Client: The target is a bacterial arsenate reductase family protein.

Its sequence: MQFYGYKNCSSCKSAEKFLTQKKIPYAFIDVTSTPPSAKELTRFHKISGLELKKFLNTSGEVYREMGLKDKLSSMSEAEIIKLLASNGRLIKRPLIASDDQITLGFKEEHMKVWTTK

The starting minibinder: MTEEDKKELAELLRKNPEYLKEFFERYGFTPEEVANSPFMMAIFRNAMANNAENRLKRDYSKMSEDERKAYKRMIELAKKL

Predicted complex (target, then binder):
Amino acid sequence: MQFYGYKNCSSCKSAEKFLTQKKIPYAFIDVTSTPPSAKELTRFHKISGLELKKFLNTSGEVYREMGLKDKLSSMSEAEIIKLLASNGRLIKRPLIASDDQITLGFKEEHMKVWTTK
Amino acid sequence: MTEEDKKELAELLRKNPEYLKEFFERYGFTPEEVANSPFMMAIFRNAMANNAENRLKRDYSKMSEDERKAYKRMIELAKKL
Repeated sequence: MQFYGYKNCSSCKSAEKFLTQKKIPYAFIDVTSTPPSAKELTRFHKISGLELKKFLNTSGEVYREMGLKDKLSSMSEAEIIKLLASNGRLIKRPLIASDDQITLGFKEEHMKVWTTK
Repeated sequence: MTEEDKKELAELLRKNPEYLKEFFERYGFTPEEVANSPFMMAIFRNAMANNAENRLKRDYSKMSEDERKAYKRMIELAKKL
């Protein structure tokens, strides 16, 4: 199970606490230095069934600086995937991935997918 | 970005083929995509700088002095785009 996060992220800390308390093992990956590749993000998108825009950190500085609010509706899926892969600061944190499940951000109710064996 | 800067960036990329290999494996850009879409061009420019920065963070101790200088210069030029 891959855990893409950032060391000073409160949602990441909450998610780690949830997984540790449930004794669920994971590999922590710094999303800023080692973002998922375009191929990996394509797979995560397919598994999640979510719109690609849900993968974006819309409260982040990079999102605002690039003016993505006004541009996103004009972008293809390929453009959005390569954008996310190009800058891990644009990826919503934490991104938690297994072979068949994805979660984005921290909501305790969404985290329960990781407790089913 | 000036024409001189573009020529310098192209030469740096030509001299560092492992960077181009890793870059295209990670992102899958084609020349046509970049040439025909302003969004794809902007994403390409962002990826150029960020990929070089990430490489320097991960592999600095494994790089020669010439490689370190080349990557630092690539980052500078990419940020002028």

Consultant: All structures and binding changes here come from a computer model's assessment of predicted interfaces, not from measurement.

Client: The first trial edits the binder with F39H+I43N. What happens?

Consultant: Predicted binding is sharply reduced. Binder Phe39 lies against target Lys71, Ser74, Met75 and Glu79, and binder Ile43 against Glu79, Lys82 and Leu83. The variant cannot be placed reliably, perhaps because polar side chains cover this partly greasy surface poorly.

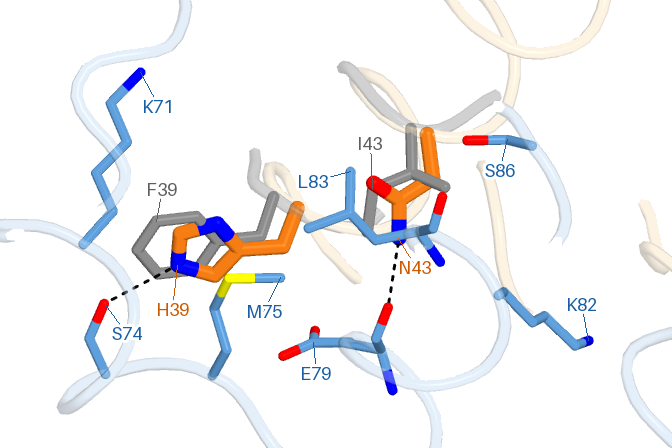
F39H+I43N near target Lys71, Met75, Glu79 and Leu83, with old side chains gray, new ones orange and target residues blue. In every panel, a dashed line is a polar contact in that particular model; the text follows the consensus of the predictions, so the two can differ.

Client: What about M40E?

Consultant: Predicted affinity decreases greatly. Binder Met40, in helix 3, rests on target Glu79 and Lys82. Glutamate leaves no dependable binding arrangement, and repulsion from Glu79 is a plausible cause.

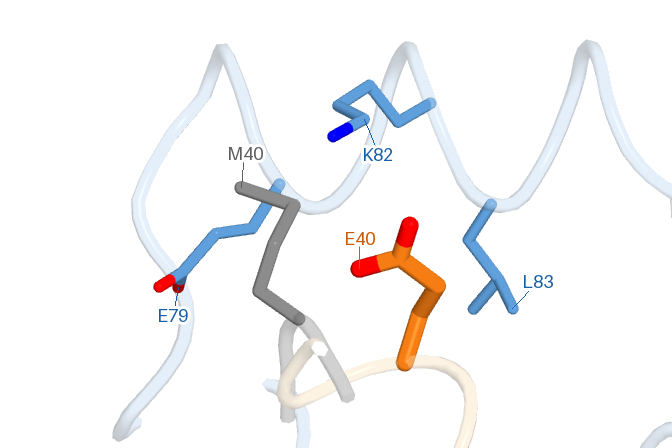
M40E beside target Glu79, Lys82 and Leu83.

Client: And Y27S+S61K?

Consultant: Computed binding goes down. Binder Tyr27, in helix 2, covers target Ala85 and Ser86, while binder Ser61 has no lasting contact. The variant's placement is uncertain, and this trial cannot separate the edits.

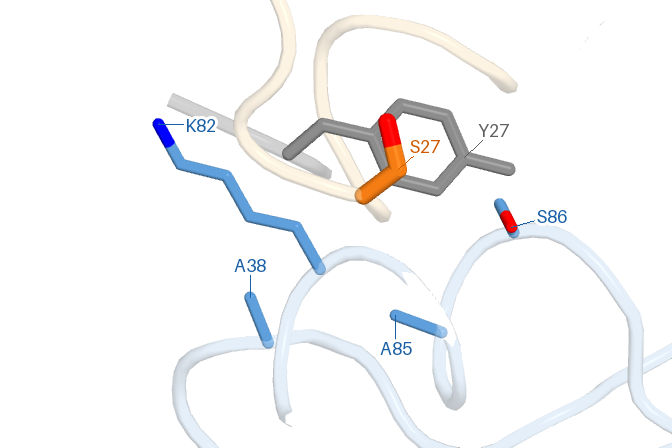
Y27S near target Ala38, Lys82, Ala85 and Ser86.

Client: How does K6A fare?

Consultant: It is much less likely to bind, by the model, which finds no convincing complex. Binder Lys6, in helix 1, has no regular contact with the target, so contacts don't explain this.

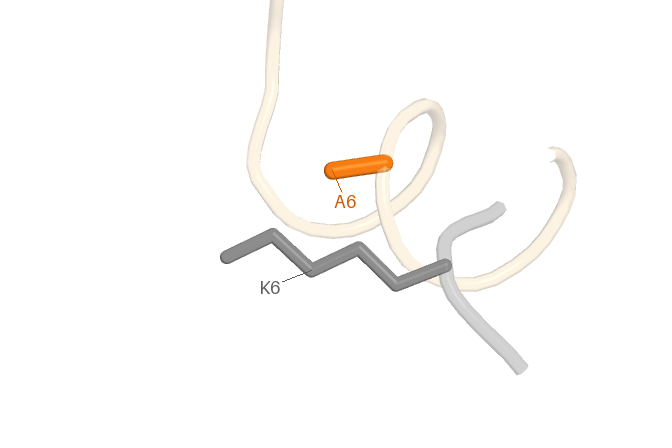
K6A, with no target residue close enough to draw.

Client: Next is R26V+S37H.

Consultant: The pair is predicted to be strongly deleterious. Binder Arg26 hydrogen-bonds to the target backbone at Pro35 and Ala38 and leans on target Ser37. The binder's own Ser37, in a loop, hydrogen-bonds to target Glu79. No reliable complex emerges, possibly because valine lacks arginine's reach and polar tip, though histidine may contribute.

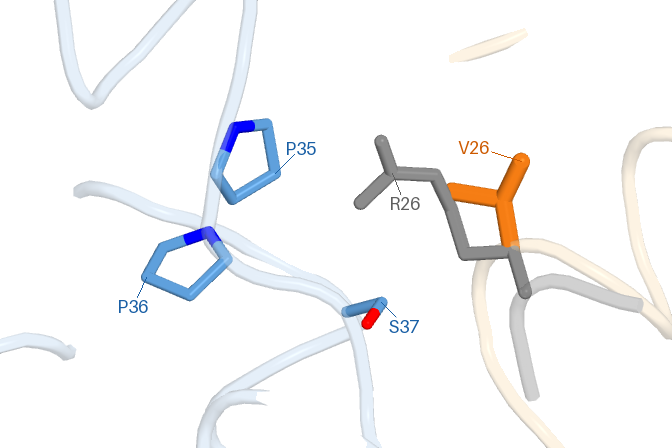
R26V by target Pro35, Pro36 and Ser37.

Client: What does N46F+A47P do?

Consultant: Computed binding goes far down, and the binder's position becomes unclear. Binder Asn46 only grazes target Ser86 and Asn87, while binder Ala47 sits against Ser86. Proline may distort helix 3, so phenylalanine cannot be judged separately.

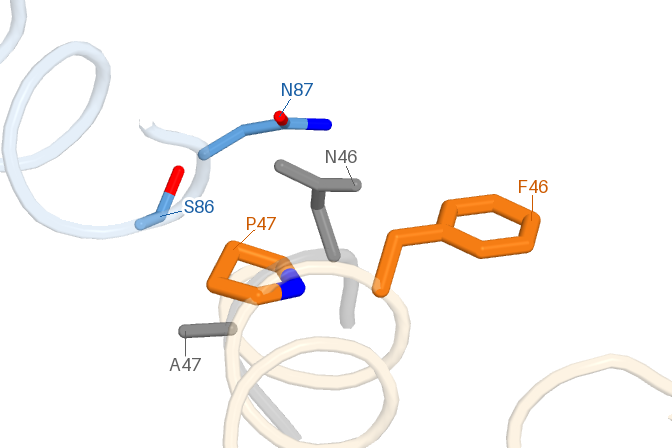
N46F+A47P, laid onto the earlier design's pose, near target Ser86 and Asn87.

Client: And N46M+A49T?

Consultant: Predicted binding is improved, making this the running best. Binder Met46 settles against target Met66 and Asn87, where asparagine made little contact. Binder Phe39 gains target Met66 and Leu68 in place of Ser74 and Glu79. Binder Glu33 adds packing against target Lys82, and binder Ser37 loses its hydrogen bond. Better hydrophobic coverage is a likely reason, since binder position 49 has no steady contact either way, but neither edit is isolated.

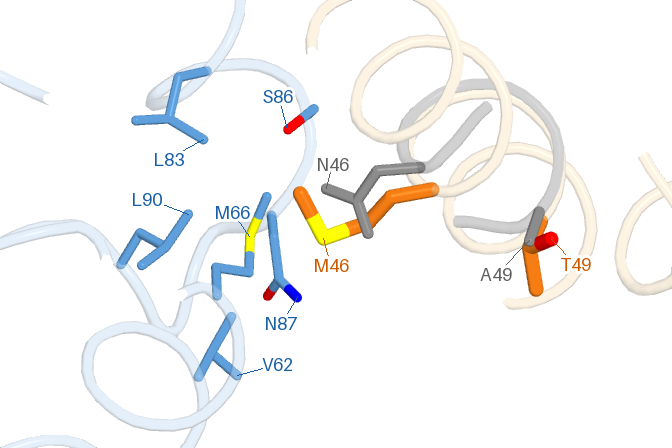
N46M+A49T near target Met66, Ser86, Asn87 and Leu90.

Client: On that design, what about N54Q?

Consultant: Predicted affinity decreases. Binder Asn54 touches target Ser33 and hydrogen-bonds to the backbone of target Thr32. Glutamine keeps the touch but loses the bond, probably because its extra carbon misplaces the amide.

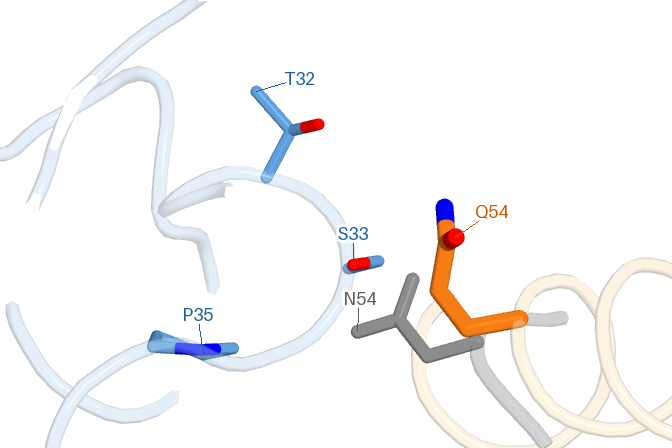
N54Q beside target Thr32, Ser33 and Pro35.

Client: How about R26L+M46R?

Consultant: Predicted binding is greatly reduced, with no trustworthy placement. At binder position 26, leucine's side chain cannot hydrogen-bond to target Pro35, and at 46, arginine brings charge toward the hydrophobic target Met66. Either could be responsible.

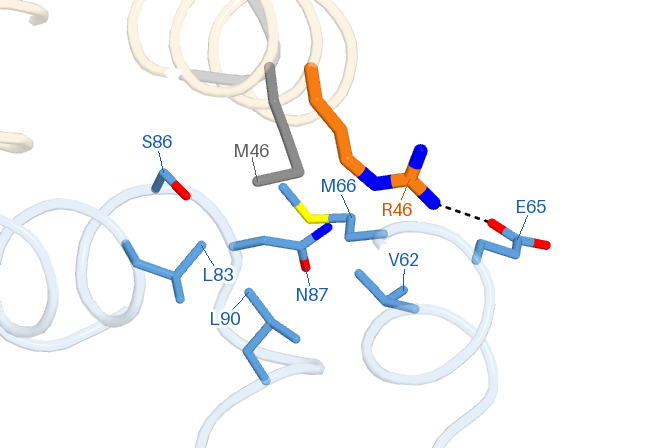
M46R near target Glu65, Met66 and Asn87.

Client: Then M46N+K72E?

Consultant: This is predicted to be highly deleterious, and the model cannot settle on a complex. Binder Met46, which meets target Met66 and Asn87, reverts to asparagine. The starting design docks with asparagine there, so the edit to binder Lys72 may also matter, although that helix 4 residue has no lasting target contact.

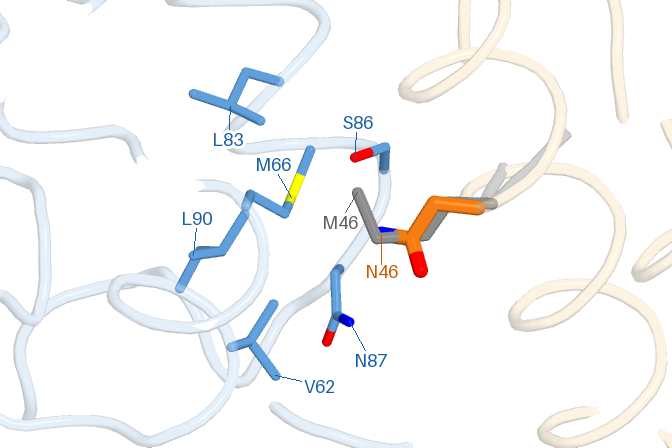
M46N near target Met66, Ser86 and Asn87.

Client: What does Y27S do alone?

Consultant: Predicted affinity increases, and this becomes the running best. Binder Tyr27 lay against target Ala85 and Ser86, whereas serine just brushes Ala38, Lys82 and Ala85. Binder Gly28 also loses its backbone hydrogen bond to target Lys82. Those losses don't explain the gain, though less bulk may let the helix seat better. The earlier result with Y27S could reflect S61K or the absence of N46M+A49T.

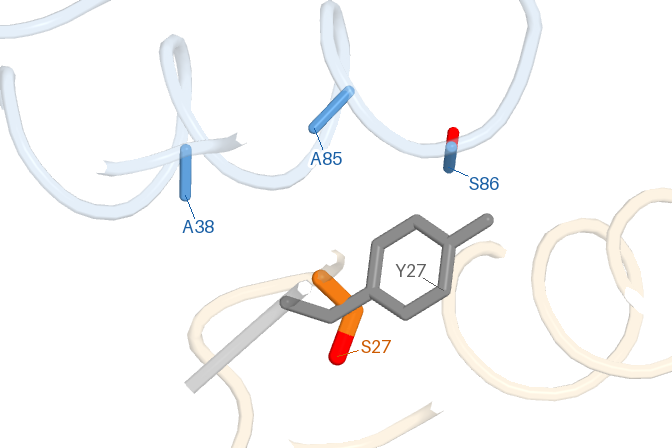
Y27S near target Ala38, Ala85 and Ser86.

Client: Next comes Y19F+I43V.

Consultant: The design is less likely to bind, by the model. Binder Val43 keeps isoleucine's contact with target Leu83 and adds Met66, while binder position 19, in helix 2, has no steady contact before or after. The contacts offer no reason for the decline.

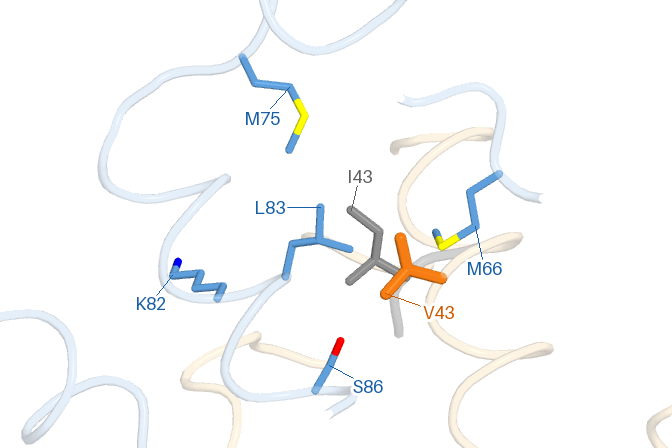
I43V among target Met66, Met75 and Leu83.

Client: And M46L+A47S?

Consultant: Computed binding goes down steeply. Binder Leu46 keeps target Met66 but loses Asn87, and binder Ser47 only skims target Ser86, where alanine sat snugly. Binder Asn50 loses its hydrogen bond to the Ser86 backbone. Binder Phe23 and Ser27 now meet Ser86, and binder Gly28 regains its bond to target Lys82, but these apparently cannot compensate for the looser fit of helix 3.

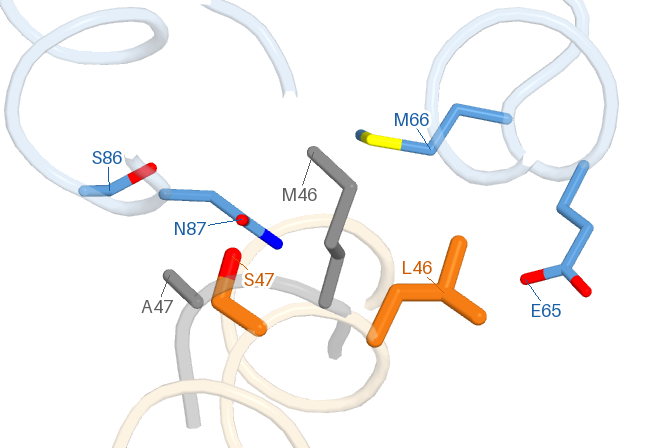
M46L+A47S, with the old binder laid onto the new pose, near target Met66, Ser86 and Asn87.

Client: What about R26K+M46Y?

Consultant: Predicted affinity decreases markedly, and no credible arrangement remains. Lysine keeps the charge of binder Arg26 but may not reproduce its bond to target Pro35. At binder position 46, tyrosine may be too bulky beside target Met66 and Asn87. Their effects cannot be told apart.

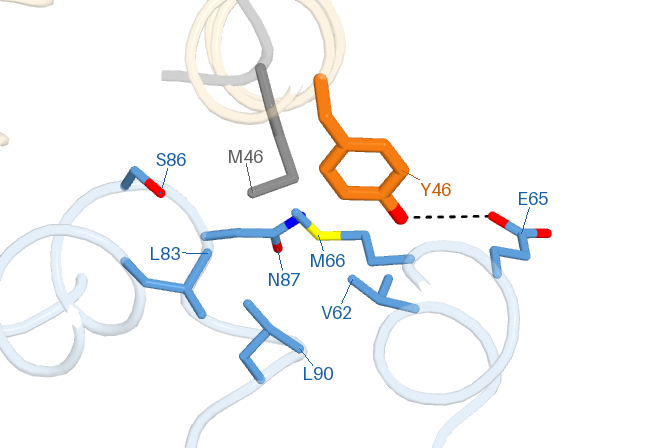
M46Y near target Met66, Asn87 and Leu90.

Client: How does N54S turn out?

Consultant: It is far less likely to bind, by the model. Binder Asn54 rests on target Ser33 in the running best, and with serine the docking is uncertain. As glutamine also lowers predicted binding, this target loop may need asparagine's particular reach.

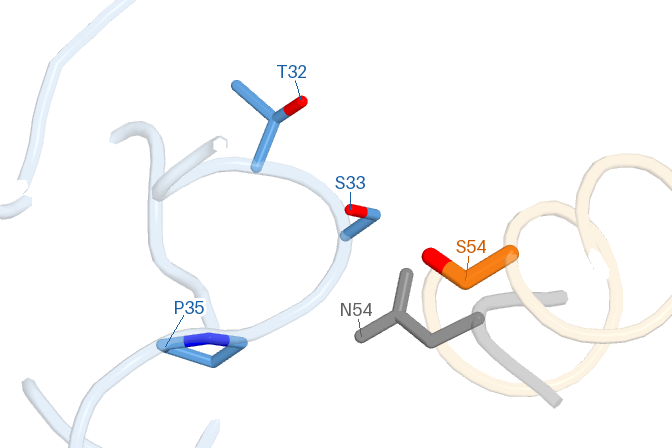
N54S beside target Thr32, Ser33 and Pro35.

Client: And S27K?

Consultant: Predicted binding is heavily reduced, despite added contacts. Where serine hardly met the target, binder Lys27 lies against Ala85 and Ser86 and hydrogen-bonds to the Ala85 backbone. Binder Arg26 gains a salt bridge to target Glu40, binder Met46 reaches target Leu90, and binder Asn54 bonds to target Thr32. The contacts don't explain the loss, though it fits a preference for a small residue at 27.

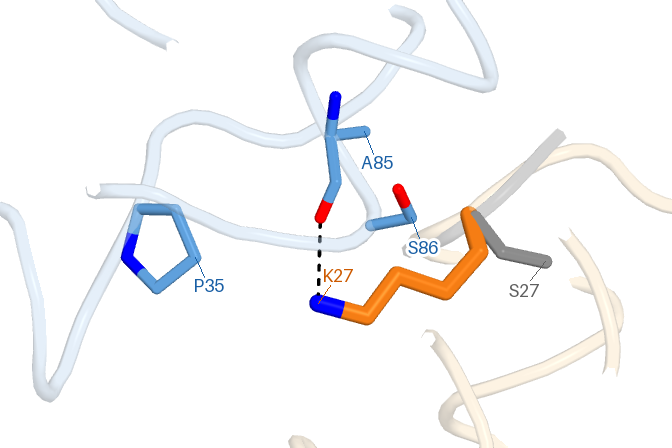
S27K near target Pro35, Ala85 and Ser86.

Client: What happens with F39Q?

Consultant: Computed binding goes down a long way. Binder Phe39 lies against target Met66, Leu68, Lys71 and Met75, and glutamine yields no dependable complex. A polar amide is probably a poor substitute for a ring on this largely hydrophobic patch.

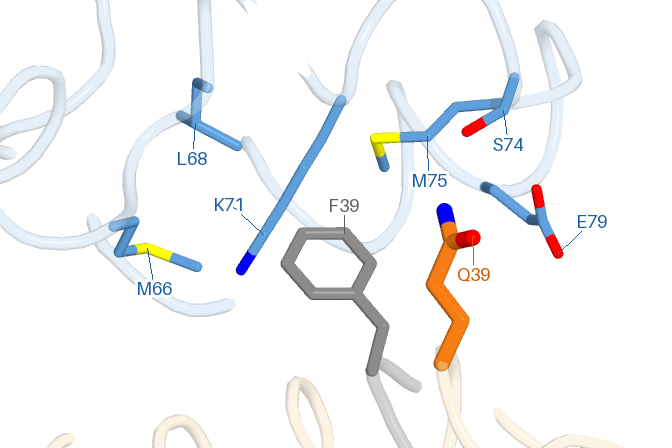
F39Q among target Met66, Leu68, Lys71 and Met75.

Client: And I43V alone?

Consultant: The edit is predicted to be beneficial and joins the running best. Binder Val43 touches target Leu83 just as isoleucine does, so contacts don't show why, though the smaller hydrophobic side chain may fit more easily. This points to Y19F as the liability in the earlier pair.

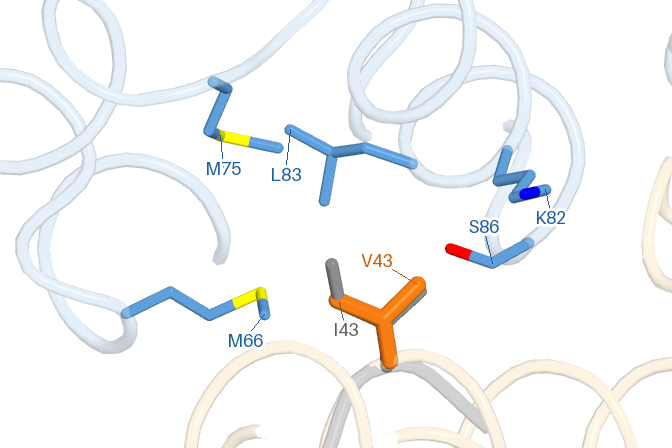
I43V near target Met66, Lys82 and Leu83.

Client: Which design is best overall?

Consultant: The one carrying Y27S+I43V+N46M+A49T. Its predicted binding is greatly improved over the start, and its interface is modelled with confidence.

Its sequence: MTEEDKKELAELLRKNPEYLKEFFERSGFTPEEVANSPFMMAVFRMAMTNNAENRLKRDYSKMSEDERKAYKRMIELAKKL

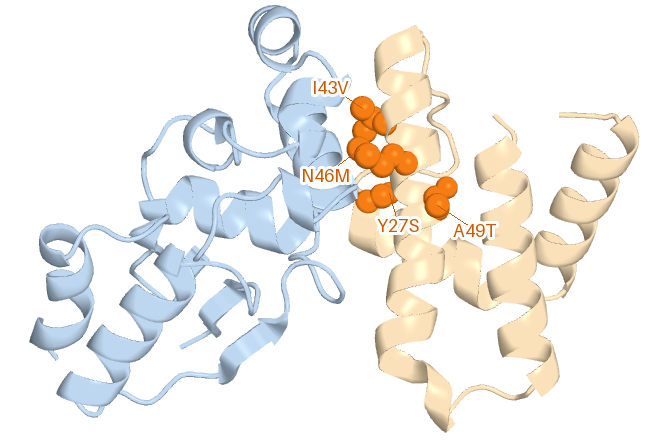
The final complex, with the target pale blue, the binder pale orange and side chains that differ from the start as orange spheres.

Client: So what does this target want from a binder?

Consultant: The predictions favor a hydrophobic face on binder helix 3. That means an aromatic Phe39 on target Met66, Leu68, Lys71 and Met75, an uncharged Met40 across target Glu79 and Lys82, and a compact Val43 on target Leu83. A flexible Met46 against target Met66 and Asn87 and a small Ala47 on target Ser86 complete it, although those two are only ever changed alongside other edits.

Around that face, the favored design has binder Arg26 bonding to the target backbone at Pro35 and Ala38, binder Asn50 bonding to that of Ser86, and binder Asn54 beside target Ser33. Binder Phe29 and Glu33 hold target Lys82 through packing and a salt bridge.

The predictions disfavor polar replacements at binder position 39, negative charge at 40, longer or shorter side chains at 54, and probably proline within helix 3. At 27 they prefer serine to tyrosine or lysine, so extra contacts are no guarantee of higher predicted affinity. Even binder residues off the interface, such as Lys6 and Tyr19, appear worth keeping.